# A nanobody against a PPOX class F420-dependent oxidoreductase

This site on a PPOX class F420-dependent oxidoreductase from an Actinomycetota bacterium poses a problem of mixed chemistry. Its helices present leucine, isoleucine and methionine among many lysines and arginines. A binder must cover the greasy side chains while leaving the charged ones either solvated or paired.

Target sequence: MIIDDLAAGKYISLATFKKDGTRVATPVWVTREGDHLYVITEANSGKAKRLRNSPRAQVAACDMRGTVTGEVVDAEAVLLDAQGTKEVVARVDAKYGLMAKVFGLRGKIAGLMGKAPEQVGIRISLQPQ

Starting nanobody: QVQLVESGGGLVQAGGSLRLSCTASGYTSLIKIMAWYRQAPGKERELVAAILTNGGTDYADSVKGRFTISRDNTKNTVSLQMDSLKPEDTAVYYCNATIRNSEDGEFYDFWGQGTQVTVSS

Co-folded model of the target and the binder:
């Protein structure tokens, strides 16, 4: 199944769209629970902002540099509430171990601006072909 | 958009020292973090040390007190001084730069090709 291929590696390219249709894709660490994929981002990230406007997304398997290695699949991505985010953070920490340190470094950058950014979880549902 | 070139790896006896260097080129004014990661065979890539644009640093627990990250602000160069090296420090060391692109609001990571550090007993 296509979701098995997407969840098999460490990274997917998650594309989200600006209001003008511009596509922005970045590599993200992927986890799976059931029929959904789950990722974490900073709440003030561009992808979080774009997903507040539209749940339209595309995903593909990729390497750590973001080079797509598989089929691009249409998806719907929605931001999770605090409880859902906490569950995804725990799942990411269990799979990867070092996610908290990565977000900690980015939080230190935001601390130069006076406040560390919150994390937000994203649930990704693949659209039927 | 950002190119990173590492140097300074090699073979050293346990207890010895090495100094890694990484020079960034391209859109370097957007760099917010420079860091060193390492990956030993069969293991996950792990953060070793990081330095922020304001000079703040962070280290993995396993290297605290032995490794020192520093930045040359005039050359966009980050260095990792590795002292009291142990065989478990053997890995490929990767330079990493993180930028924030204000136009799309995303963090982007750039990686070097890596430099091998081998610590013999």
């Amino acid at each position: 199944m296509i979701i098995d291929d997407l969840a098999a590696g460490k990274y997917i390219s998650l594309a989200t769209f600006k209001k003008d249709g511009t596509r922005v894709a970045t590599p993200v660490w992927v986890t799976r629970e059931g029929d959904h994929l789950y990722v974490i981002t900073e709440a003030n990230s561009g992808k979080a902002k774009r997903l507040r406007n539209s749940p339209r997304a595309q995903v593909a398997a990729c390497d750590m540099r973001g080079t797509v290695t598989g089929e691009v699949v249409d998806a719907e991505a929605v931001l999770l509430d605090a409880q859902g985010t906490k569950e995804v953070v725990a799942r990411v920490d269990a799979k990867y171990g070092l996610m908290a340190k990565v977000f900690g470094l980015r939080g230190k950058i935001a601390g130069l601006m006076g406040k560390a950014p919150e994390q937000v979880g994203i649930r990704i549902s693949l659209q039927p072909q | 958009q950002v190119q990173l070139v590492e140097s300074g790896g090699g073979l050293v006896q346990a207890g010895g020292s090495l100094r890694l260097s990484c020079t960034a080129s391209g859109y370097t004014s957007l760099i917010k973090i420079m860091a060193w990661y390492r990956q030993a065979p069969g293991k996950e890539r792990e953060l070793v040390a990081a330095i922020l644009t304001n000079g703040g640093t962070d280290y993995a627990d396993s290297v605290k007190g032995r490794f020192t990250i520093s930045r040359d602000n005039t050359k966009n160069t980050v260095s990792l001084q590795m002292d009291s090296l142990k065989p478990e420090d053997t890995a490929v060391y990767y330079c990493n730069a993180t930028i924030r692109n204000s136009e799309d609001g995303e963090f982007y990571d750039f990686w070097g090709q890596g430099t091998q550090v081998t610590v013999s007993s």

Residues are numbered sequentially along each chain, without an antibody numbering scheme. All structures and binding outcomes here are computational estimates, and none has been measured. Each mutant is made from, and compared with, the best design so far.

## CDR3 and CDR1 at the interface

Following R100Y in CDR3, the complex is predicted to show improved binding. The binder's R100 forms a hydrogen bond with the backbone of target N44, whereas the tyrosine makes no steady contact. Elsewhere, binder W111 gains packing against target R65, while binder D58 loses its salt bridge to target K108 and binder F107 its packing on target E42. These contacts do not explain the gain, though removing a positive charge near so basic a surface may help. R100Y is carried forward.

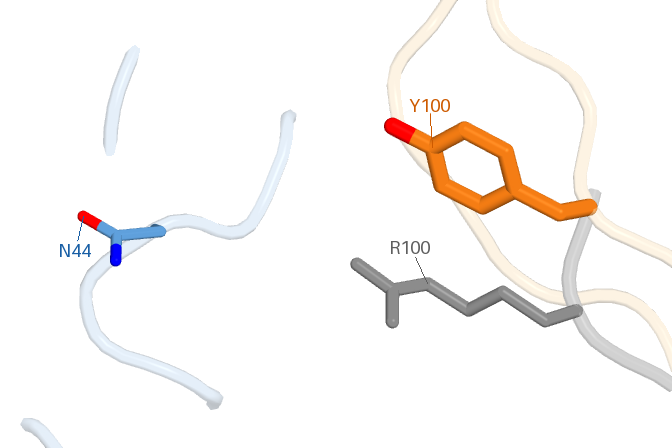
R100Y near target N44, with the old side chain in gray, the new one in orange and target residues in blue. Throughout, dashed lines are the polar contacts of just the one model drawn; only those that persist from model to model count as bonds in the text.

The I33Y mutant, altered in CDR1, is a weaker predicted binder than the best design so far. Both side chains pack on target I109, and the backbone of binder W111 gains a hydrogen bond to target R65. The contacts give no clear cause, but a compact aliphatic group may fit here better than a phenol ring.

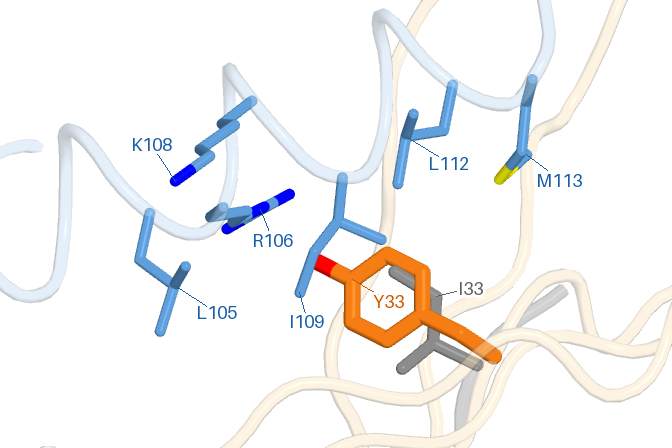
I33Y with target L105, R106, K108, I109, L112 and M113.

In the D104W mutant, modelled recognition of the target is far poorer. The aspartate, in CDR3, lies against target V24 and makes a hydrogen bond to target R50 through its own backbone. With tryptophan, no reliable pose emerges. A bulky indole may be hard to house here, and the edit also removes a negative charge near basic residues.

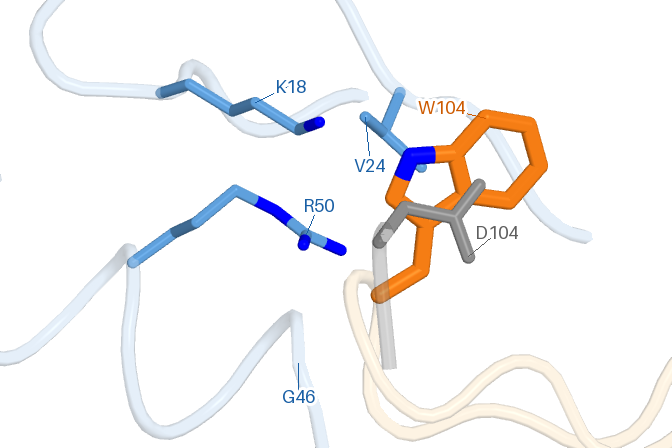
D104W laid onto the earlier design's pose, with target K18, V24, G46 and R50.

The E106P mutant is expected to bind far less avidly than the best design so far. This CDR3 glutamate packs on target T26, G46 and K47, makes a hydrogen bond to the K47 backbone, and forms salt bridges with K47 and R50. The mutant cannot be placed with confidence. Proline offers no carboxylate and restricts the loop, and either could contribute.

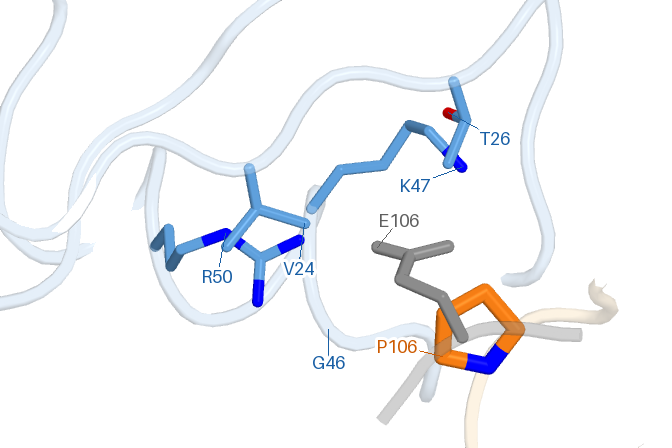
E106P laid onto the earlier design's pose, with target V24, T26, G46, K47 and R50.

## The face opposite target L105 and I109

In our computational screen, N96W at the base of CDR3 is predicted to weaken binding. The asparagine has no steady contact, while the tryptophan reaches target L105 and the pose shifts. Binder D58 regains its salt bridge to target K108, and the backbone of binder W111 bonds to target R65. The ring may gain its contact at the expense of the overall fit.

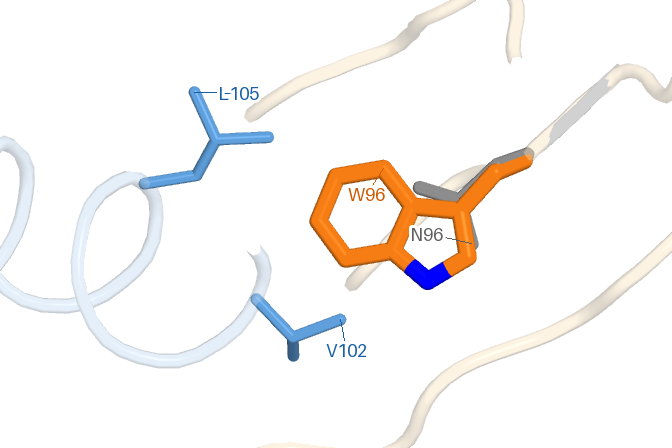
N96W with target V102 and L105, the old binder laid onto the new pose.

Following L52Y in CDR2, the complex shows essentially unchanged predicted binding. The leucine rests on target L112, whereas the tyrosine lies against target L105, K108 and I109. The same D58 and W111 bonds appear as with N96W. One hydrophobic contact seems to substitute for another, and L52 stays.

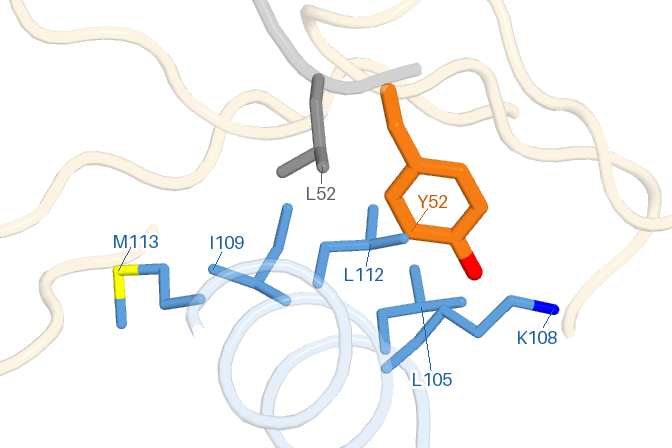
L52Y with target L105, K108, I109, L112 and M113.

The mutant combining I33Y, L52M and N96Y is a weaker binder in the prediction. Binder Y33 adds target L105 to the existing I109 contact, M52 adds target I109 to L112, and Y96 only grazes target V102 and R106. Broader contact thus brings no benefit. The loss agrees with that of I33Y alone, but cannot be apportioned among the edits.

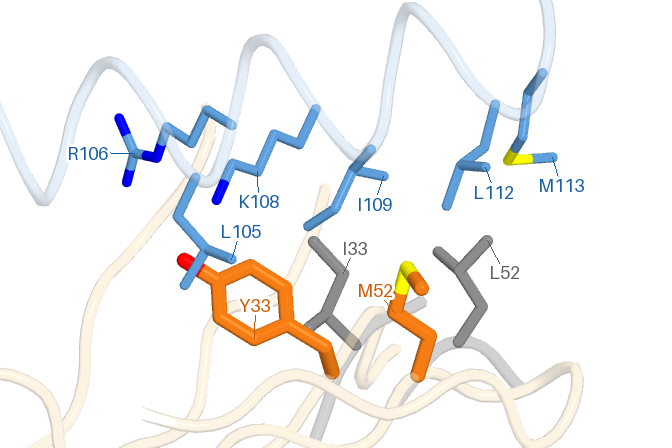
I33Y and L52M with target L105, R106, K108, I109, L112 and M113.

## CDR3 and CDR2 along the basic surface

In the E106I mutant, computed recognition is far poorer. Isoleucine could offer packing to target T26, G46 and K47, but cannot replace the glutamate's salt bridges to K47 and R50, and no dependable pose is found. Since it lacks proline's backbone restriction, the lost carboxylate is the likeliest cause common to both mutants.

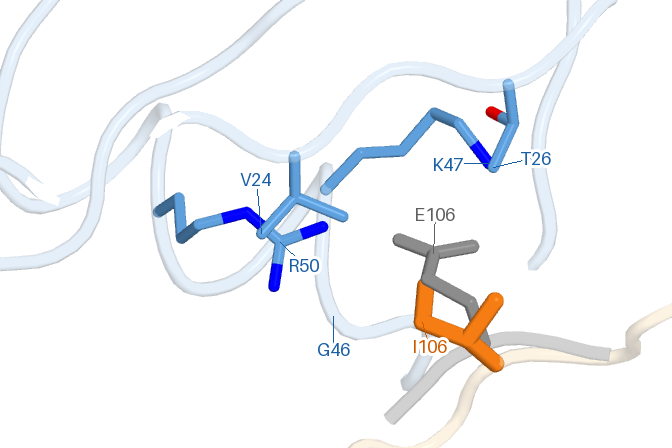
E106I laid onto the earlier design's pose, with target V24, T26, G46, K47 and R50.

With D58Q, G105T and F107I together, the nanobody is expected to bind far less avidly. Beforehand, binder D58 in CDR2 has no steady contact, G105 shares a backbone hydrogen bond with target G46, and F107 only brushes target E42. Afterwards the pose is uncertain. Two β-branched residues flanking E106 might distort CDR3, but no edit is isolated.

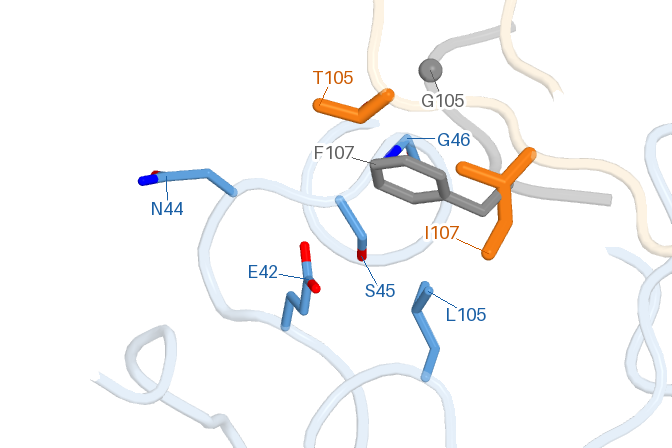
G105T and F107I laid onto the earlier design's pose, with target E42, N44, S45, G46 and L105.

In our screen, A50K in CDR2 is predicted to weaken binding greatly. The alanine has no steady contact in the best design so far, although it packs on target L105 in the starting complex. The lysine mutant has no trustworthy pose. A long cation is plausibly unwelcome near a hydrophobic patch that already carries target K108.

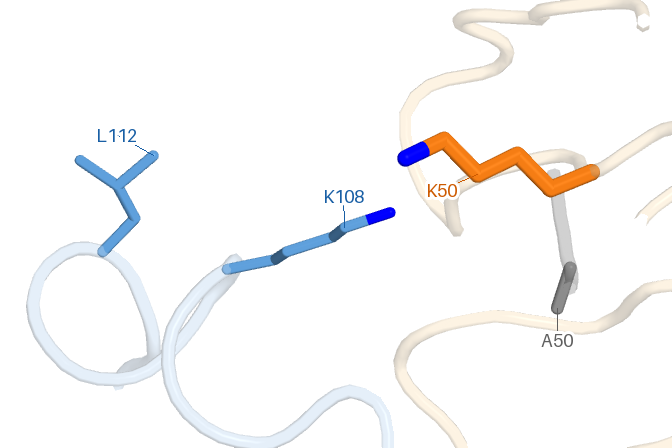
A50K with target K108 and L112.

Following I99L in CDR3, predicted binding is about the same. Neither isomer makes steady contact with the target, so the exchange probably leaves the interface undisturbed. I99 stays.

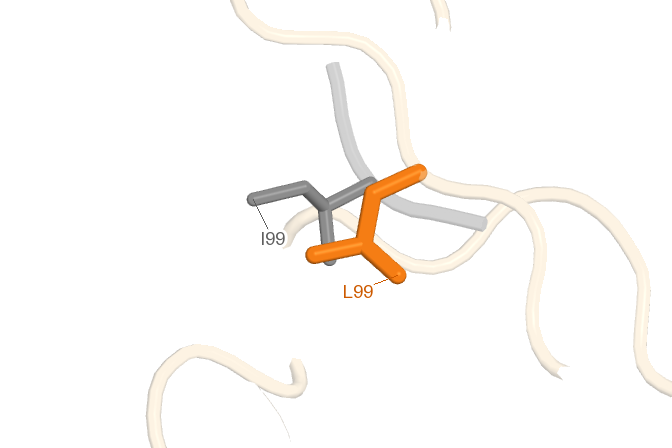
I99L, with no target residue close enough to be drawn.

The G105E mutant is a stronger predicted binder than the best design so far. The glutamate keeps the glycine's backbone hydrogen bond to target G46, packs on target K49, and forms salt bridges with K49 and K115. Binder L47 also gains packing on target K101, binder N54 on target L112, and binder D104 forms a salt bridge with target K18. The added carboxylate appears to recruit basic residues that glycine cannot reach. G105E is carried forward.

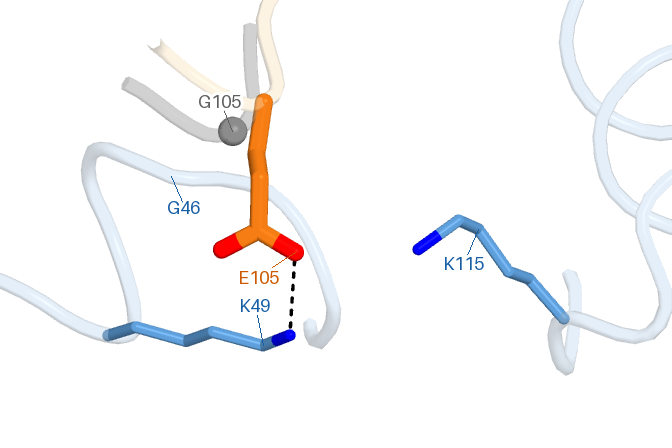
G105E with target G46, K49 and K115.

## The loops around target I109

In the mutant carrying K32R in CDR1, T53I in CDR2 and Y100L in CDR3, modelled recognition is far better. Binder R32 packs on target I109, as the lysine does. I53 skims target I109 and L112, where threonine skims only I109. L100 packs on target M113, a contact that Y100 has by now also acquired, and binder D104 loses its salt bridge to target K18. Such small differences do not account for so large a gain, though a closer hydrophobic fit is possible. All three edits are carried forward, and none can be credited alone.

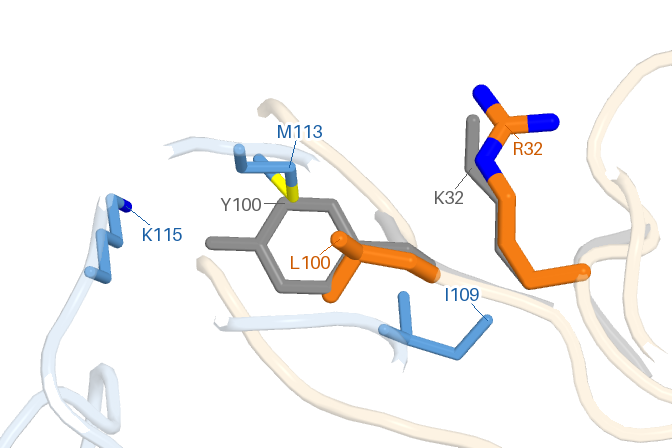
Y100L and K32R with target I109, M113 and K115.

The D58P mutant is expected to bind far less avidly than this new best design. Aspartate and proline alike make only glancing contact with target L105 and K108, but binder L47 loses its packing on target K101. Proline may disturb the CDR2 backbone, and it removes a negative charge near K108. The direct contacts leave the cause open.

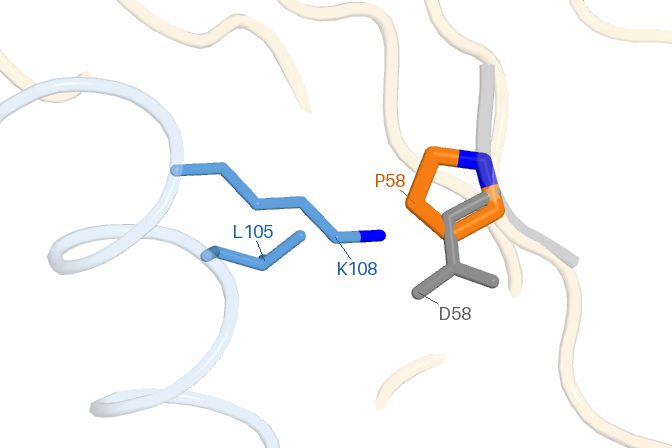
D58P with target L105 and K108.

In our screen, F107Y in CDR3 is predicted to weaken binding greatly. The phenylalanine now packs on target E42, R106 and I109, and the tyrosine keeps only I109. The pose shifts, separating binder R32 from target I109, binder I33 from target L105, and binder Y37 from target L98. The ring seems to occupy a space too closely fitted for an added hydroxyl.

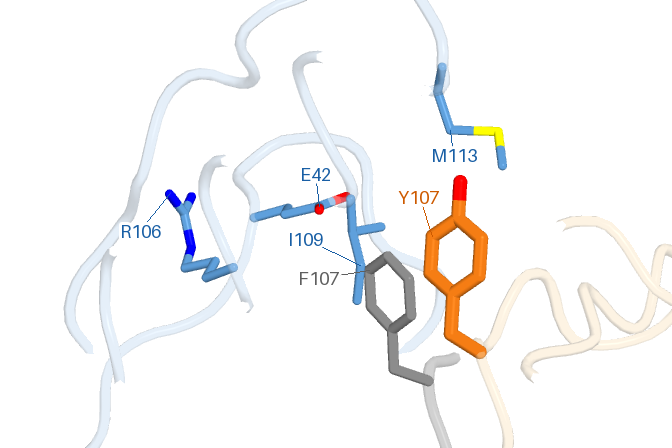
F107Y with target E42, R106, I109 and M113.

Following F107E, the complex is predicted to show severely impaired binding. The ring that packs on target E42, R106 and I109 is gone, and no reliable pose results. Although R106 might pair with a carboxylate, E42 would probably repel it and I109 would lose a nonpolar partner.

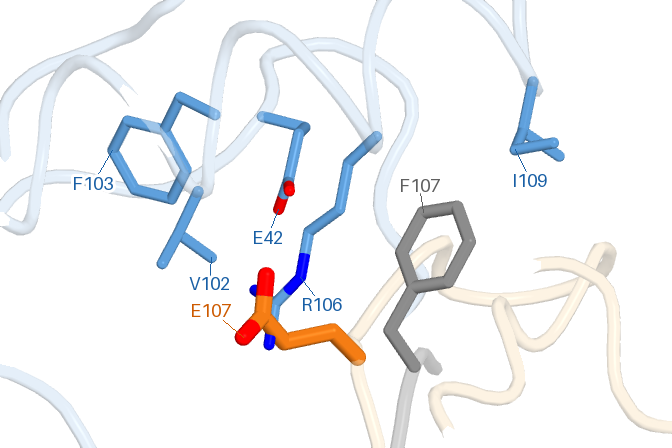
F107E laid onto the earlier design's pose, with target E42, V102, F103, R106 and I109.

The mutant combining R32K, E106I and F107Y is a far weaker predicted binder. The edits alter the binder's R32 contact with target I109, its E106 salt bridges to target K47 and R50, and its F107 packing on target E42, R106 and I109. The mutant cannot be confidently placed. E106I and F107Y are each very costly alone, so this says little about R32K.

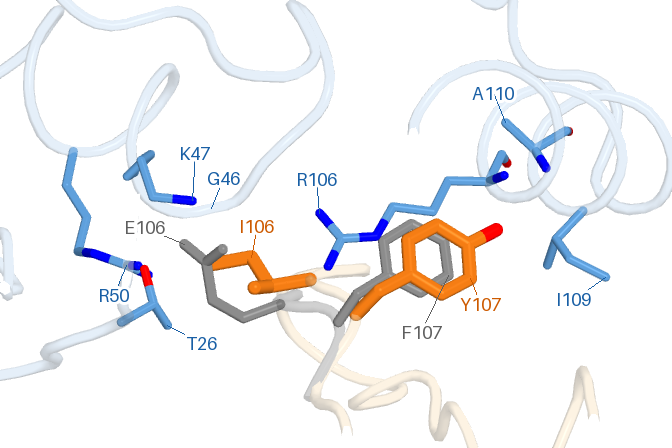
E106I and F107Y laid onto the earlier design's pose, with target T26, G46, K47, R50, R106, I109 and A110.

In the N54Y mutant, computed recognition is far poorer. The CDR2 asparagine packs on target L112, while the tyrosine mutant has no dependable pose. The ring may be too large, or the loop may rely on asparagine's backbone preferences. The contacts do not distinguish these possibilities.

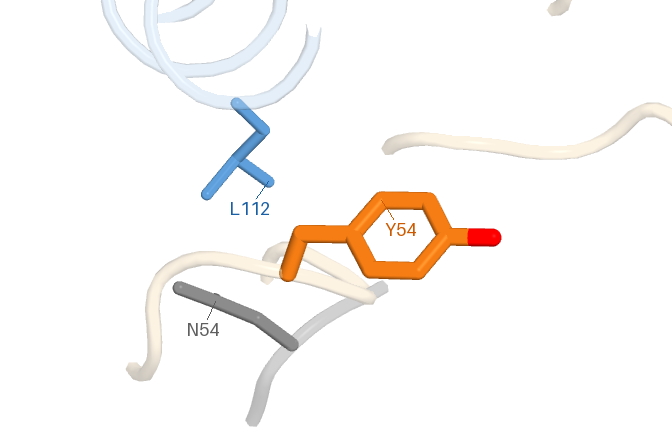
N54Y laid onto the earlier design's pose, with target L112.

## The interface as a whole

The best design overall carries K32R, T53I, R100L and G105E. It is predicted to bind far better than the starting nanobody, and its interface is modelled with confidence.

Final nanobody: QVQLVESGGGLVQAGGSLRLSCTASGYTSLIRIMAWYRQAPGKERELVAAILINGGTDYADSVKGRFTISRDNTKNTVSLQMDSLKPEDTAVYYCNATILNSEDEEFYDFWGQGTQVTVSS

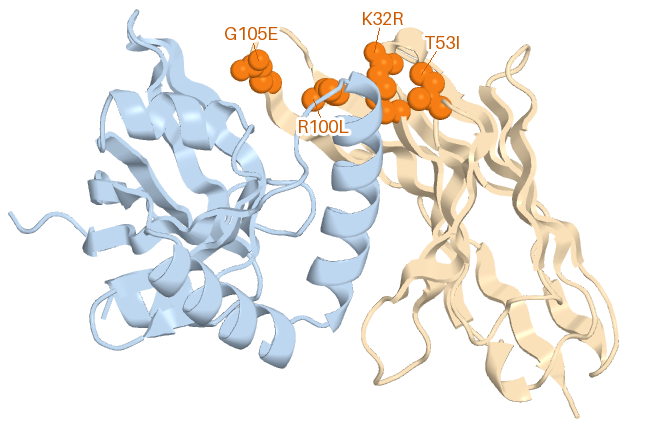
The whole final complex, with the target in pale blue, the binder in pale orange and the side chains that differ from the start as orange spheres.

The predictions favor an acidic stretch in CDR3 facing the target's basic residues. Binder E106 pairs with target K47 and R50, E105 with K49, and D109 with R106, while D104 rests on V24 and bonds to R50 through its backbone. Position 107 favors an unsubstituted phenyl ring against target E42, R106 and I109.

Against target L105, I109, L112 and M113, the predictions favor mainly small or aliphatic side chains, namely binder I33, A50, L52 and L100, alongside R32 and N54. Tyrosine is tolerated at 52. Framework residues extend the interface, with binder E44 pairing with target K10, Y37 on L98, L47 on K101 and L105, and R45 and W111 on M64.

The models disfavor the large aromatics tried at binder positions 33, 54, 96 and 104, lysine at 50, proline at 58, loss of the carboxylate at 106, and tyrosine or glutamate at 107. On this surface, extra contact alone does not improve predicted binding, and charge and shape appear to need matching position by position.